Researcher: The target is an antibiotic biosynthesis monooxygenase from Pseudomonadota.

Target sequence: MPFNSITRLRLRSLFTLPAFARETRAIAAQAAAAEGFLGGAVLAEGWMVFWTRTVWESEAAMKAFRDSDAHRASMPKLLDWCSEAMVAHWQGEPESDWSNIHERMTREGRKSNVRRPSRAHEQRSLAPMRRWSPEQPIAAAK

Starting binder: QKKKLSKLSKKKIKIMSKEFPGVDVESGWREALEDDDDDDDDDDDAIRIAITLHVGLKILFGFPIDDSFLKRLLQ

A model of the two together, with the target as the first chain:
Amino acid sequence: MPFNSITRLRLRSLFTLPAFARETRAIAAQAAAAEGFLGGAVLAEGWMVFWTRTVWESEAAMKAFRDSDAHRASMPKLLDWCSEAMVAHWQGEPESDWSNIHERMTREGRKSNVRRPSRAHEQRSLAPMRRWSPEQPIAAAK
Amino acid sequence: QKKKLSKLSKKKIKIMSKEFPGVDVESGWREALEDDDDDDDDDDDAIRIAITLHVGLKILFGFPIDDSFLKRLLQ
């Protein structure tokens, strides 16, 4: 069964956006080349909130990607840059509809650590989804 | 209600809004100003915000764009 991972990050400051965007592209390139990666996408929700969805052959494949290379190197930076961070995982059918992904994150999401959490992060509350950009797909290299 | 925008900030928001139709440039601009301790929008803020938004958008959509737009944005 495919293993699914979704993340939602909110930047603490717009002035970190260029650095965040560079790390995001490096992480996407890592995922595209990763063993067991089946595809995914990144979505900007307004200026400050960024969603990722990734699909993997197994949970082990996702964890190997998460704990290595660009993703591993970016984690301390994301801790500083983000005021909100949530993740959710499931086994089964991938979800590509961002409204459904938002609903799942609301229901099942778990907070990740951030150095300076917003009140919304502390309260584990998500704003209603707003959207202005198309997603950026991450194609599996194989 | 909303922070007062300088003439330079309004000019740059207009330029960026033309380049990125459908993008709410003004809301991003105002978010950046909310992080500033100064109550007034000034020309240094406008330049820094314009560079930040432009660079962020270009990197996120995967391609550097030629310098002609950046030159217009910064002039």

All structures and outcomes here come from computation, and no affinity is measured.

What does D24Y do to the binder?

Modeller: It is predicted to bind more weakly. Binder Asp24, in a loop, makes a backbone hydrogen bond to target Trp47. With tyrosine there is no reliable placement on the target, perhaps because the small aspartate helps shape that loop.

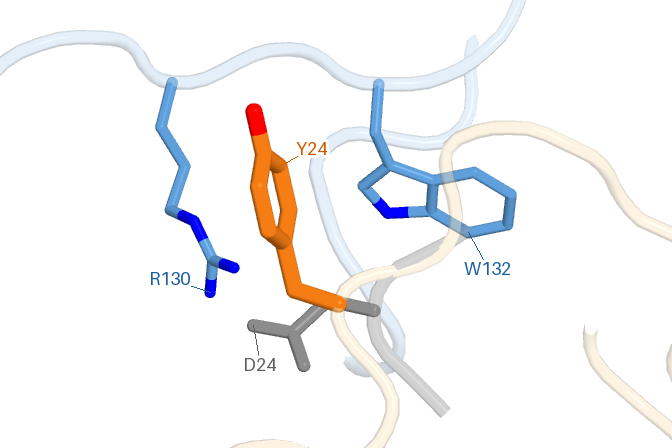
D24Y overlaid on the earlier pose near target Arg130 and Trp132, with the old side chain gray, the new one orange and target residues blue. Here and below, any dashes link polar atoms that lie close in one sampled model; the text counts only contacts that most of the models share.

Researcher: And D35E, in helix 2?

Modeller: Predicted affinity increases, making this the current lead. Like the aspartate, binder Glu35 hydrogen-bonds to and packs against target Ser13. It also reaches target Phe15 and hydrogen-bonds to the Leu14 backbone, probably thanks to its extra methylene. Elsewhere, binder Ser27 gains a hydrogen bond to target Trp47.

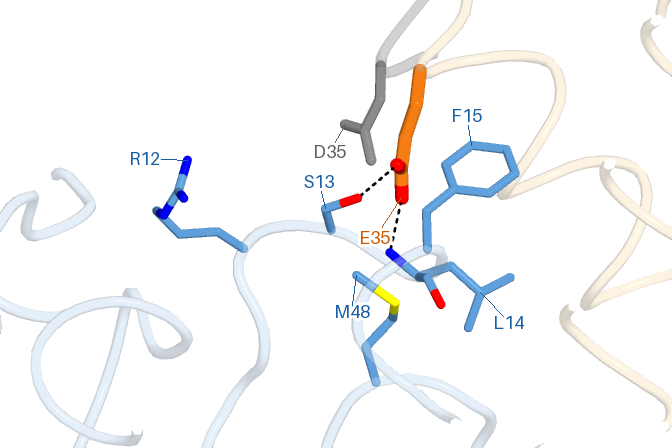
D35E with target Ser13, Leu14 and Phe15.

Researcher: What about R48Y, in helix 3?

Modeller: That is expected to hurt badly. Binder Arg48 lies against target Phe15, whereas the tyrosine variant finds no convincing pose. A rigid ring may fit poorly where a flexible chain sits.

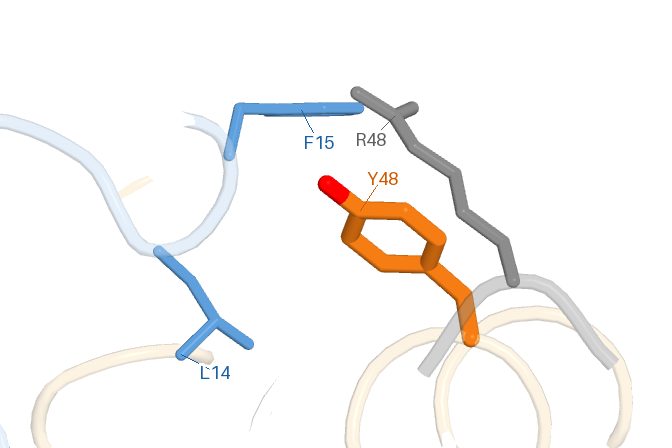
R48Y beside target Leu14 and Phe15.

Researcher: Next door, I49V?

Modeller: It is computed to be strongly unfavorable. Binder Ile49 also packs against target Phe15, and with valine the complex becomes uncertain. Losing just a methyl group may loosen the fit around that ring.

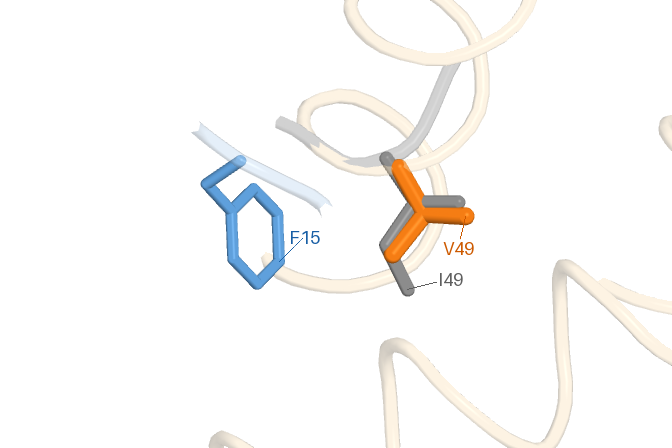
I49V beside target Phe15.

Researcher: How does S27E/A32L/I59V fare?

Modeller: Predicted affinity decreases sharply. In the current lead, binder Ser27 hydrogen-bonds to target Trp47, binder Ala32 rests on target Phe15, and binder Ile59 covers target Pro18, Ala21, Arg22 and Arg25. The variant has no dependable pose, and this step cannot separate the mutations' effects.

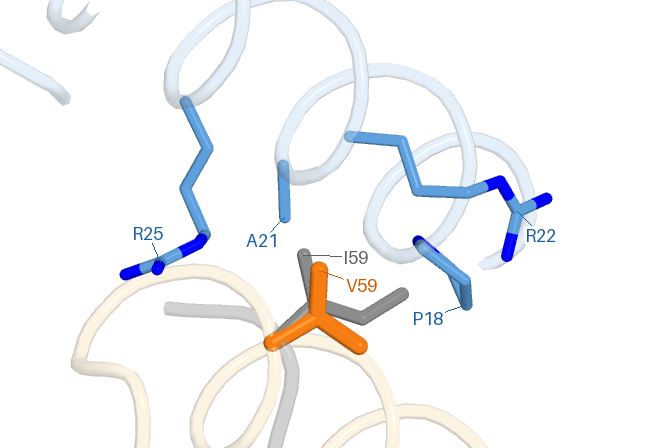
I59V, from this combination, with target Pro18, Ala21, Arg22 and Arg25.

Researcher: And M16L, in helix 1?

Modeller: Predicted binding is essentially unchanged. Neither side chain keeps a lasting contact with the target, which probably explains the tolerance. The current lead retains Met16.

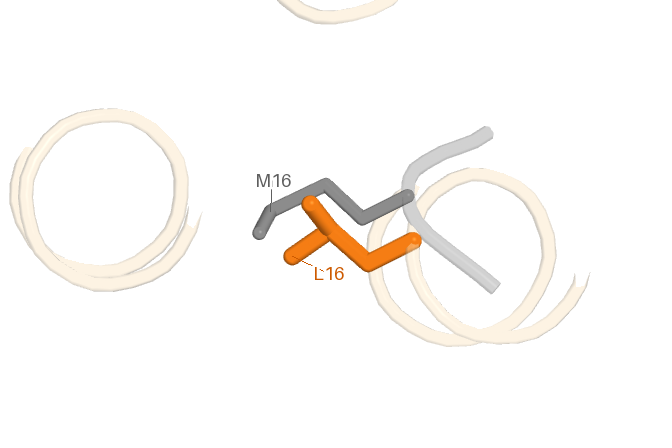
M16L, with no target residue close enough to draw.

Researcher: What happens with G28A?

Modeller: The design is predicted to bind much more weakly. Binder Gly28, in helix 2, only grazes target Leu14 and Trp47, yet alanine leaves the binding mode unresolved. The helix may approach too closely to admit even a methyl group.

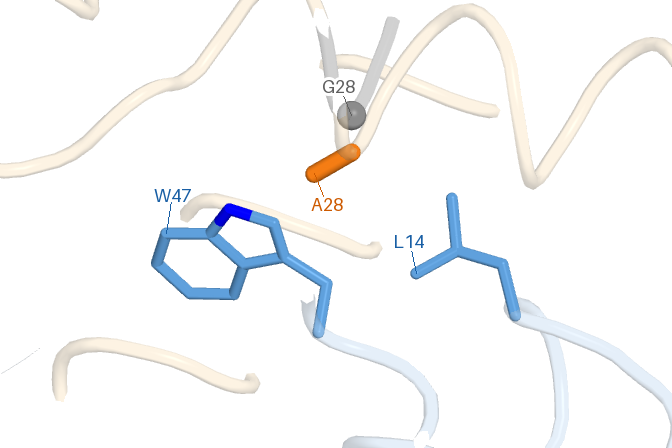
G28A near target Leu14 and Trp47.

Researcher: What about D36Y/I47N/I59V?

Modeller: Together they are computed to be favorable, and all carry forward. Binder loop residue Asp36 has no stable target contact, but Tyr36 packs against target Phe15. Binder position 47 stays off the interface either way. Binder Val59 keeps target Ala21 and Arg22 while giving up Pro18 and Arg25. The new aromatic packing is a plausible cause, though no mutation is tested alone.

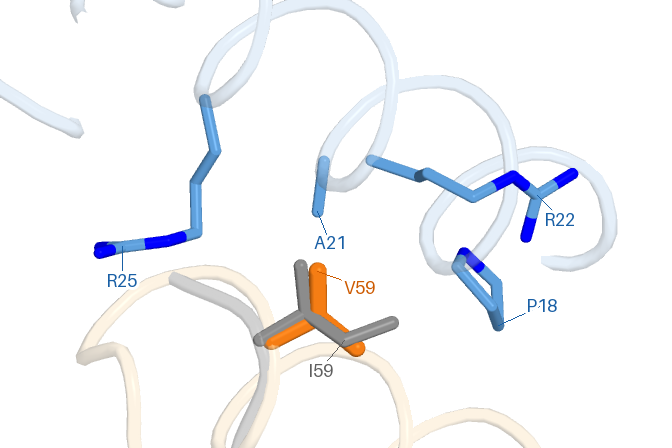
I59V, from this combination, beside target Pro18, Ala21, Arg22 and Arg25.

Researcher: How about R48M?

Modeller: Predicted affinity decreases. Binder Met48 packs against target Phe15 just as arginine does, so the contacts leave the loss unexplained. Arginine's charge may matter, which would also fit the tyrosine result.

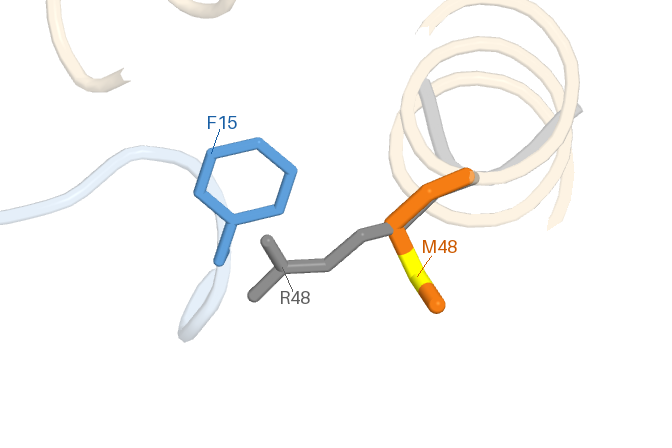
R48M against target Phe15.

Researcher: And L53A?

Modeller: It is expected to hurt considerably. Binder Leu53, in helix 3, bridges target Leu14 and Trp47, while alanine touches only Trp47. Binder Val23 and Asp24 lose that tryptophan as Val25 and Trp29 pick it up, and binder Ala32 shifts from target Phe15 to Leu14. The interface seems to rearrange around the missing hydrophobic bulk.

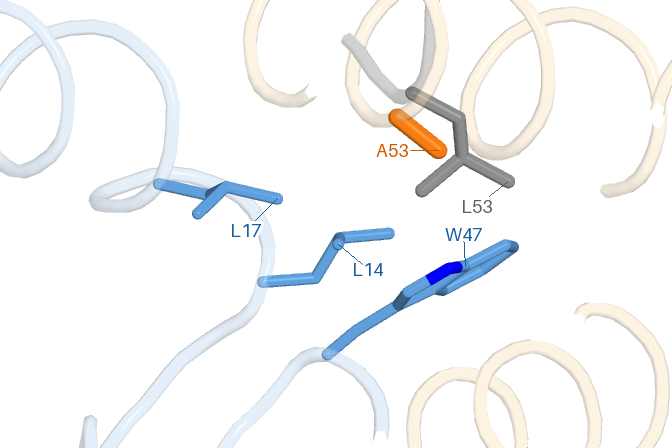
L53A with target Leu14, Leu17 and Trp47.

Researcher: What does F61R do?

Modeller: This variant is predicted to bind more tightly and becomes the current lead. Binder Phe61, in helix 3, packs against target Gln136. Arginine merely brushes target Arg25, Ser133 and Gln136, and binder Leu57 loses its packing on target Trp47. The contacts do not account for the gain, although a polar side chain may suit these polar surroundings.

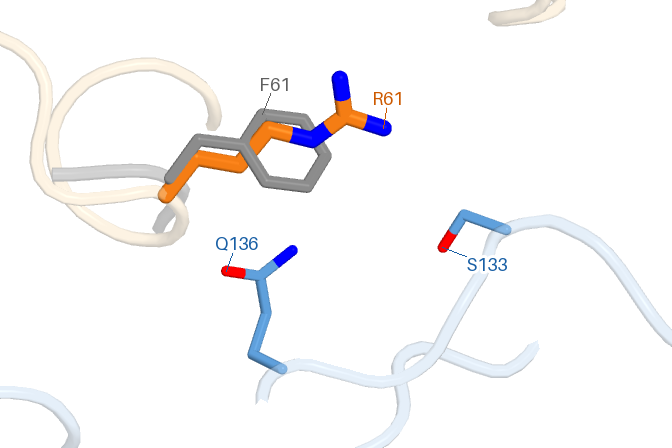
F61R near target Ser133 and Gln136.

Researcher: And A32E?

Modeller: That is computed to be very unfavorable. Binder Ala32 sits against target Phe15, and the glutamate variant cannot be placed with confidence. The spot probably has little room, consistent with the earlier combination containing A32L, and burying a charge would add a cost.

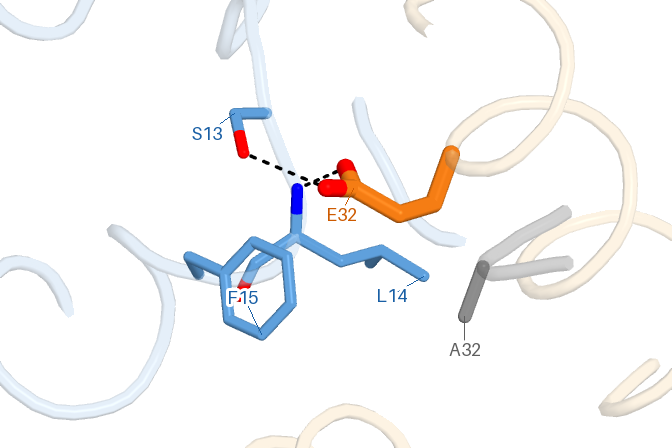
A32E by target Ser13, Leu14 and Phe15.

Researcher: What about S27G?

Modeller: The prediction is for weaker binding. Binder Ser27 now only skims target Trp47, as does glycine. The loss comes despite a new salt bridge from binder Glu31 to target Arg130 and restored packing of binder Leu57 on target Trp47. Glycine's flexibility may destabilize helix 2.

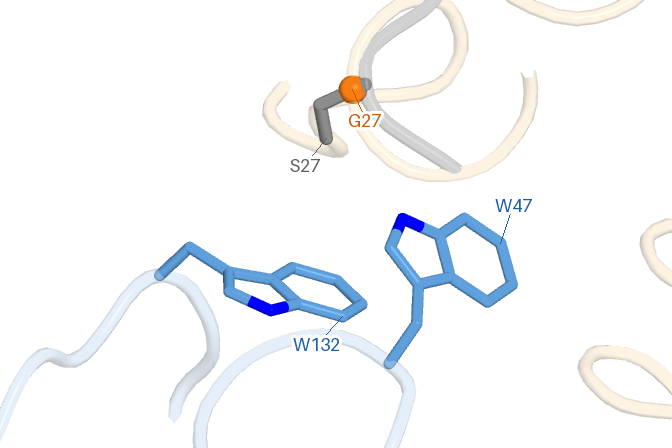
S27G near target Trp47 and Trp132.

Researcher: How does R48L compare?

Modeller: It is expected to hurt. Binder Leu48 keeps the packing on target Phe15, and binder Leu57 regains target Trp47. With tyrosine, methionine and leucine all behind arginine, hydrophobic contact alone seems insufficient here.

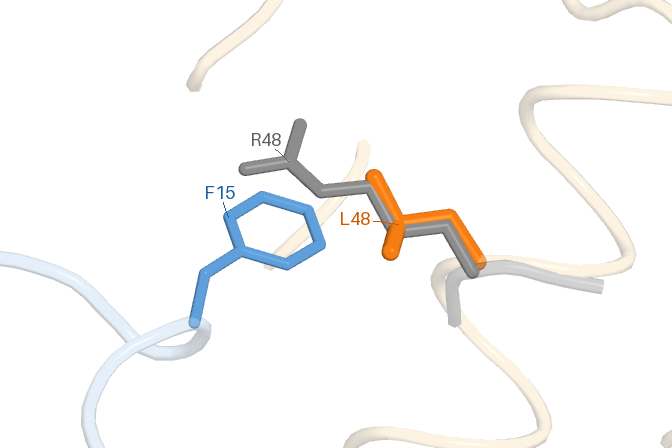
R48L against target Phe15.

Researcher: And E31D/E35L/G62R?

Modeller: Predicted affinity decreases steeply, and no trustworthy pose emerges. Binder Glu31 lightly touches target Leu14 and Met48, and binder Gly62 grazes target Arg25. Binder Glu35 hydrogen-bonds to target Ser13 and the Leu14 backbone, which a leucine side chain cannot do. That is a likely cost, but the other mutations may share responsibility.

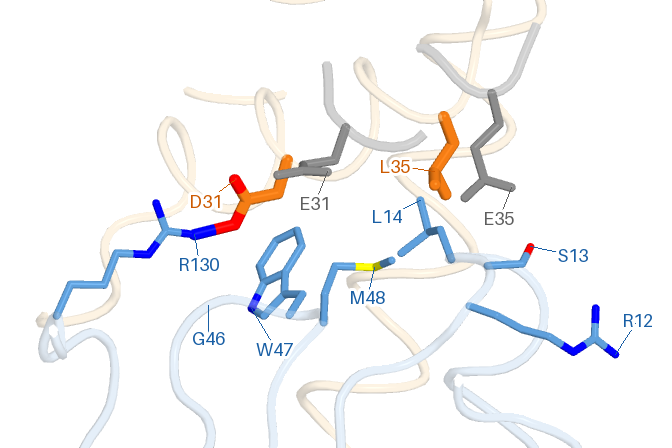
E35L and E31D near target Ser13, Leu14, Met48 and Arg130.

Researcher: What happens with L60F?

Modeller: It is expected to help, and joins the current lead. Binder Leu60, in helix 3, contacts target Ala21 and Phe50. Phenylalanine keeps Phe50, trades Ala21 for Thr24, Val42 and Ala44, and makes a backbone hydrogen bond to target Arg25. Binder Leu57 also returns to target Trp47. The larger ring appears to fill a mostly hydrophobic hollow between the target's helix and strands.

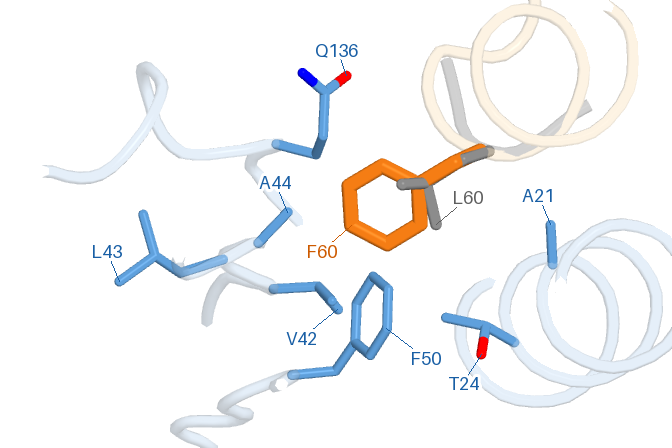
L60F among target Ala21, Thr24, Val42, Ala44 and Phe50.

Researcher: And V25I?

Modeller: Predicted affinity stays about level, so the mutation is not kept. Binder Val25, in helix 2, hardly reaches target Trp47. Isoleucine packs against it, and binder Ser27 hydrogen-bonds to it again, but added contacts need not bring a net gain.

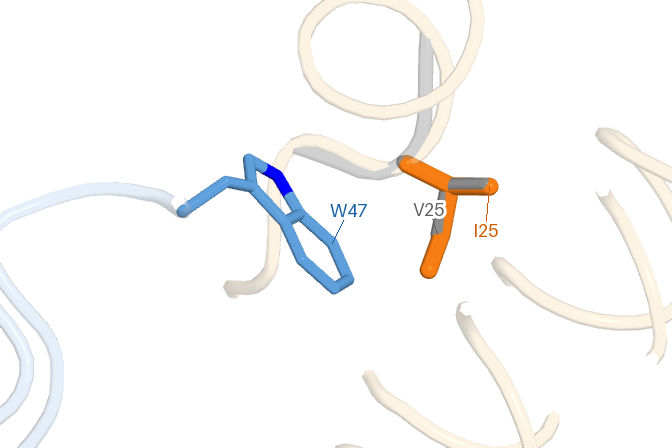
V25I beside target Trp47.

Researcher: Which design comes out best?

Modeller: The one carrying D35E/D36Y/I47N/I59V/L60F/F61R. It is predicted to bind far more tightly than the starting binder, with a confidently modelled interface.

Final binder: QKKKLSKLSKKKIKIMSKEFPGVDVESGWREALEEYDDDDDDDDDANRIAITLHVGLKVFRGFPIDDSFLKRLLQ

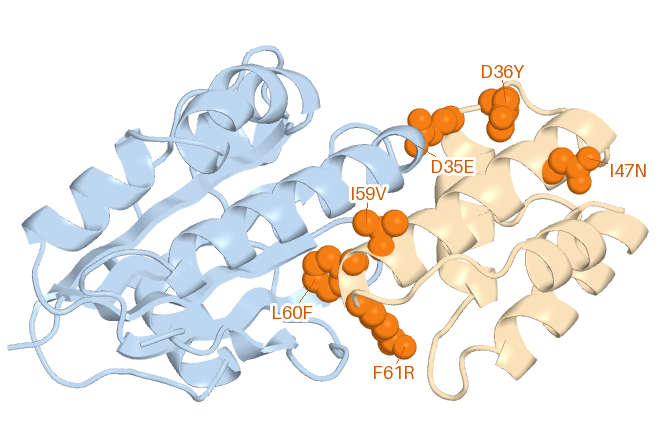
The whole final complex, with the target pale blue, the binder pale orange and side chains that differ from the start as orange spheres.

Researcher: What does this target want from a binder?

Modeller: The predictions favor close packing around target Phe15, supplied by binder Ala32, Tyr36, Arg48, Ile49 and Thr52. Position 32 does best small, 48 as arginine and 49 as isoleucine. Binder Glu35 adds a polar side chain long enough to hydrogen-bond to both target Ser13 and the Leu14 backbone.

Target Trp47 is held by binder Val23, Leu53, Leu57 and a backbone hydrogen bond from Asp24, with Leu53 also covering target Leu14. Binder Thr52, Val55 and Val59 follow the target helix from Pro18 to Arg22. At binder position 60, the predictions favor an aromatic ring reaching target Val42, Ala44 and Phe50, while at 61 they prefer arginine to phenylalanine.

In the binder, they argue against adding bulk at Gly28 or Ala32, trimming Ile49 or Leu53, replacing Arg48 with a hydrophobic residue, and putting tyrosine at 24 or glycine at 27.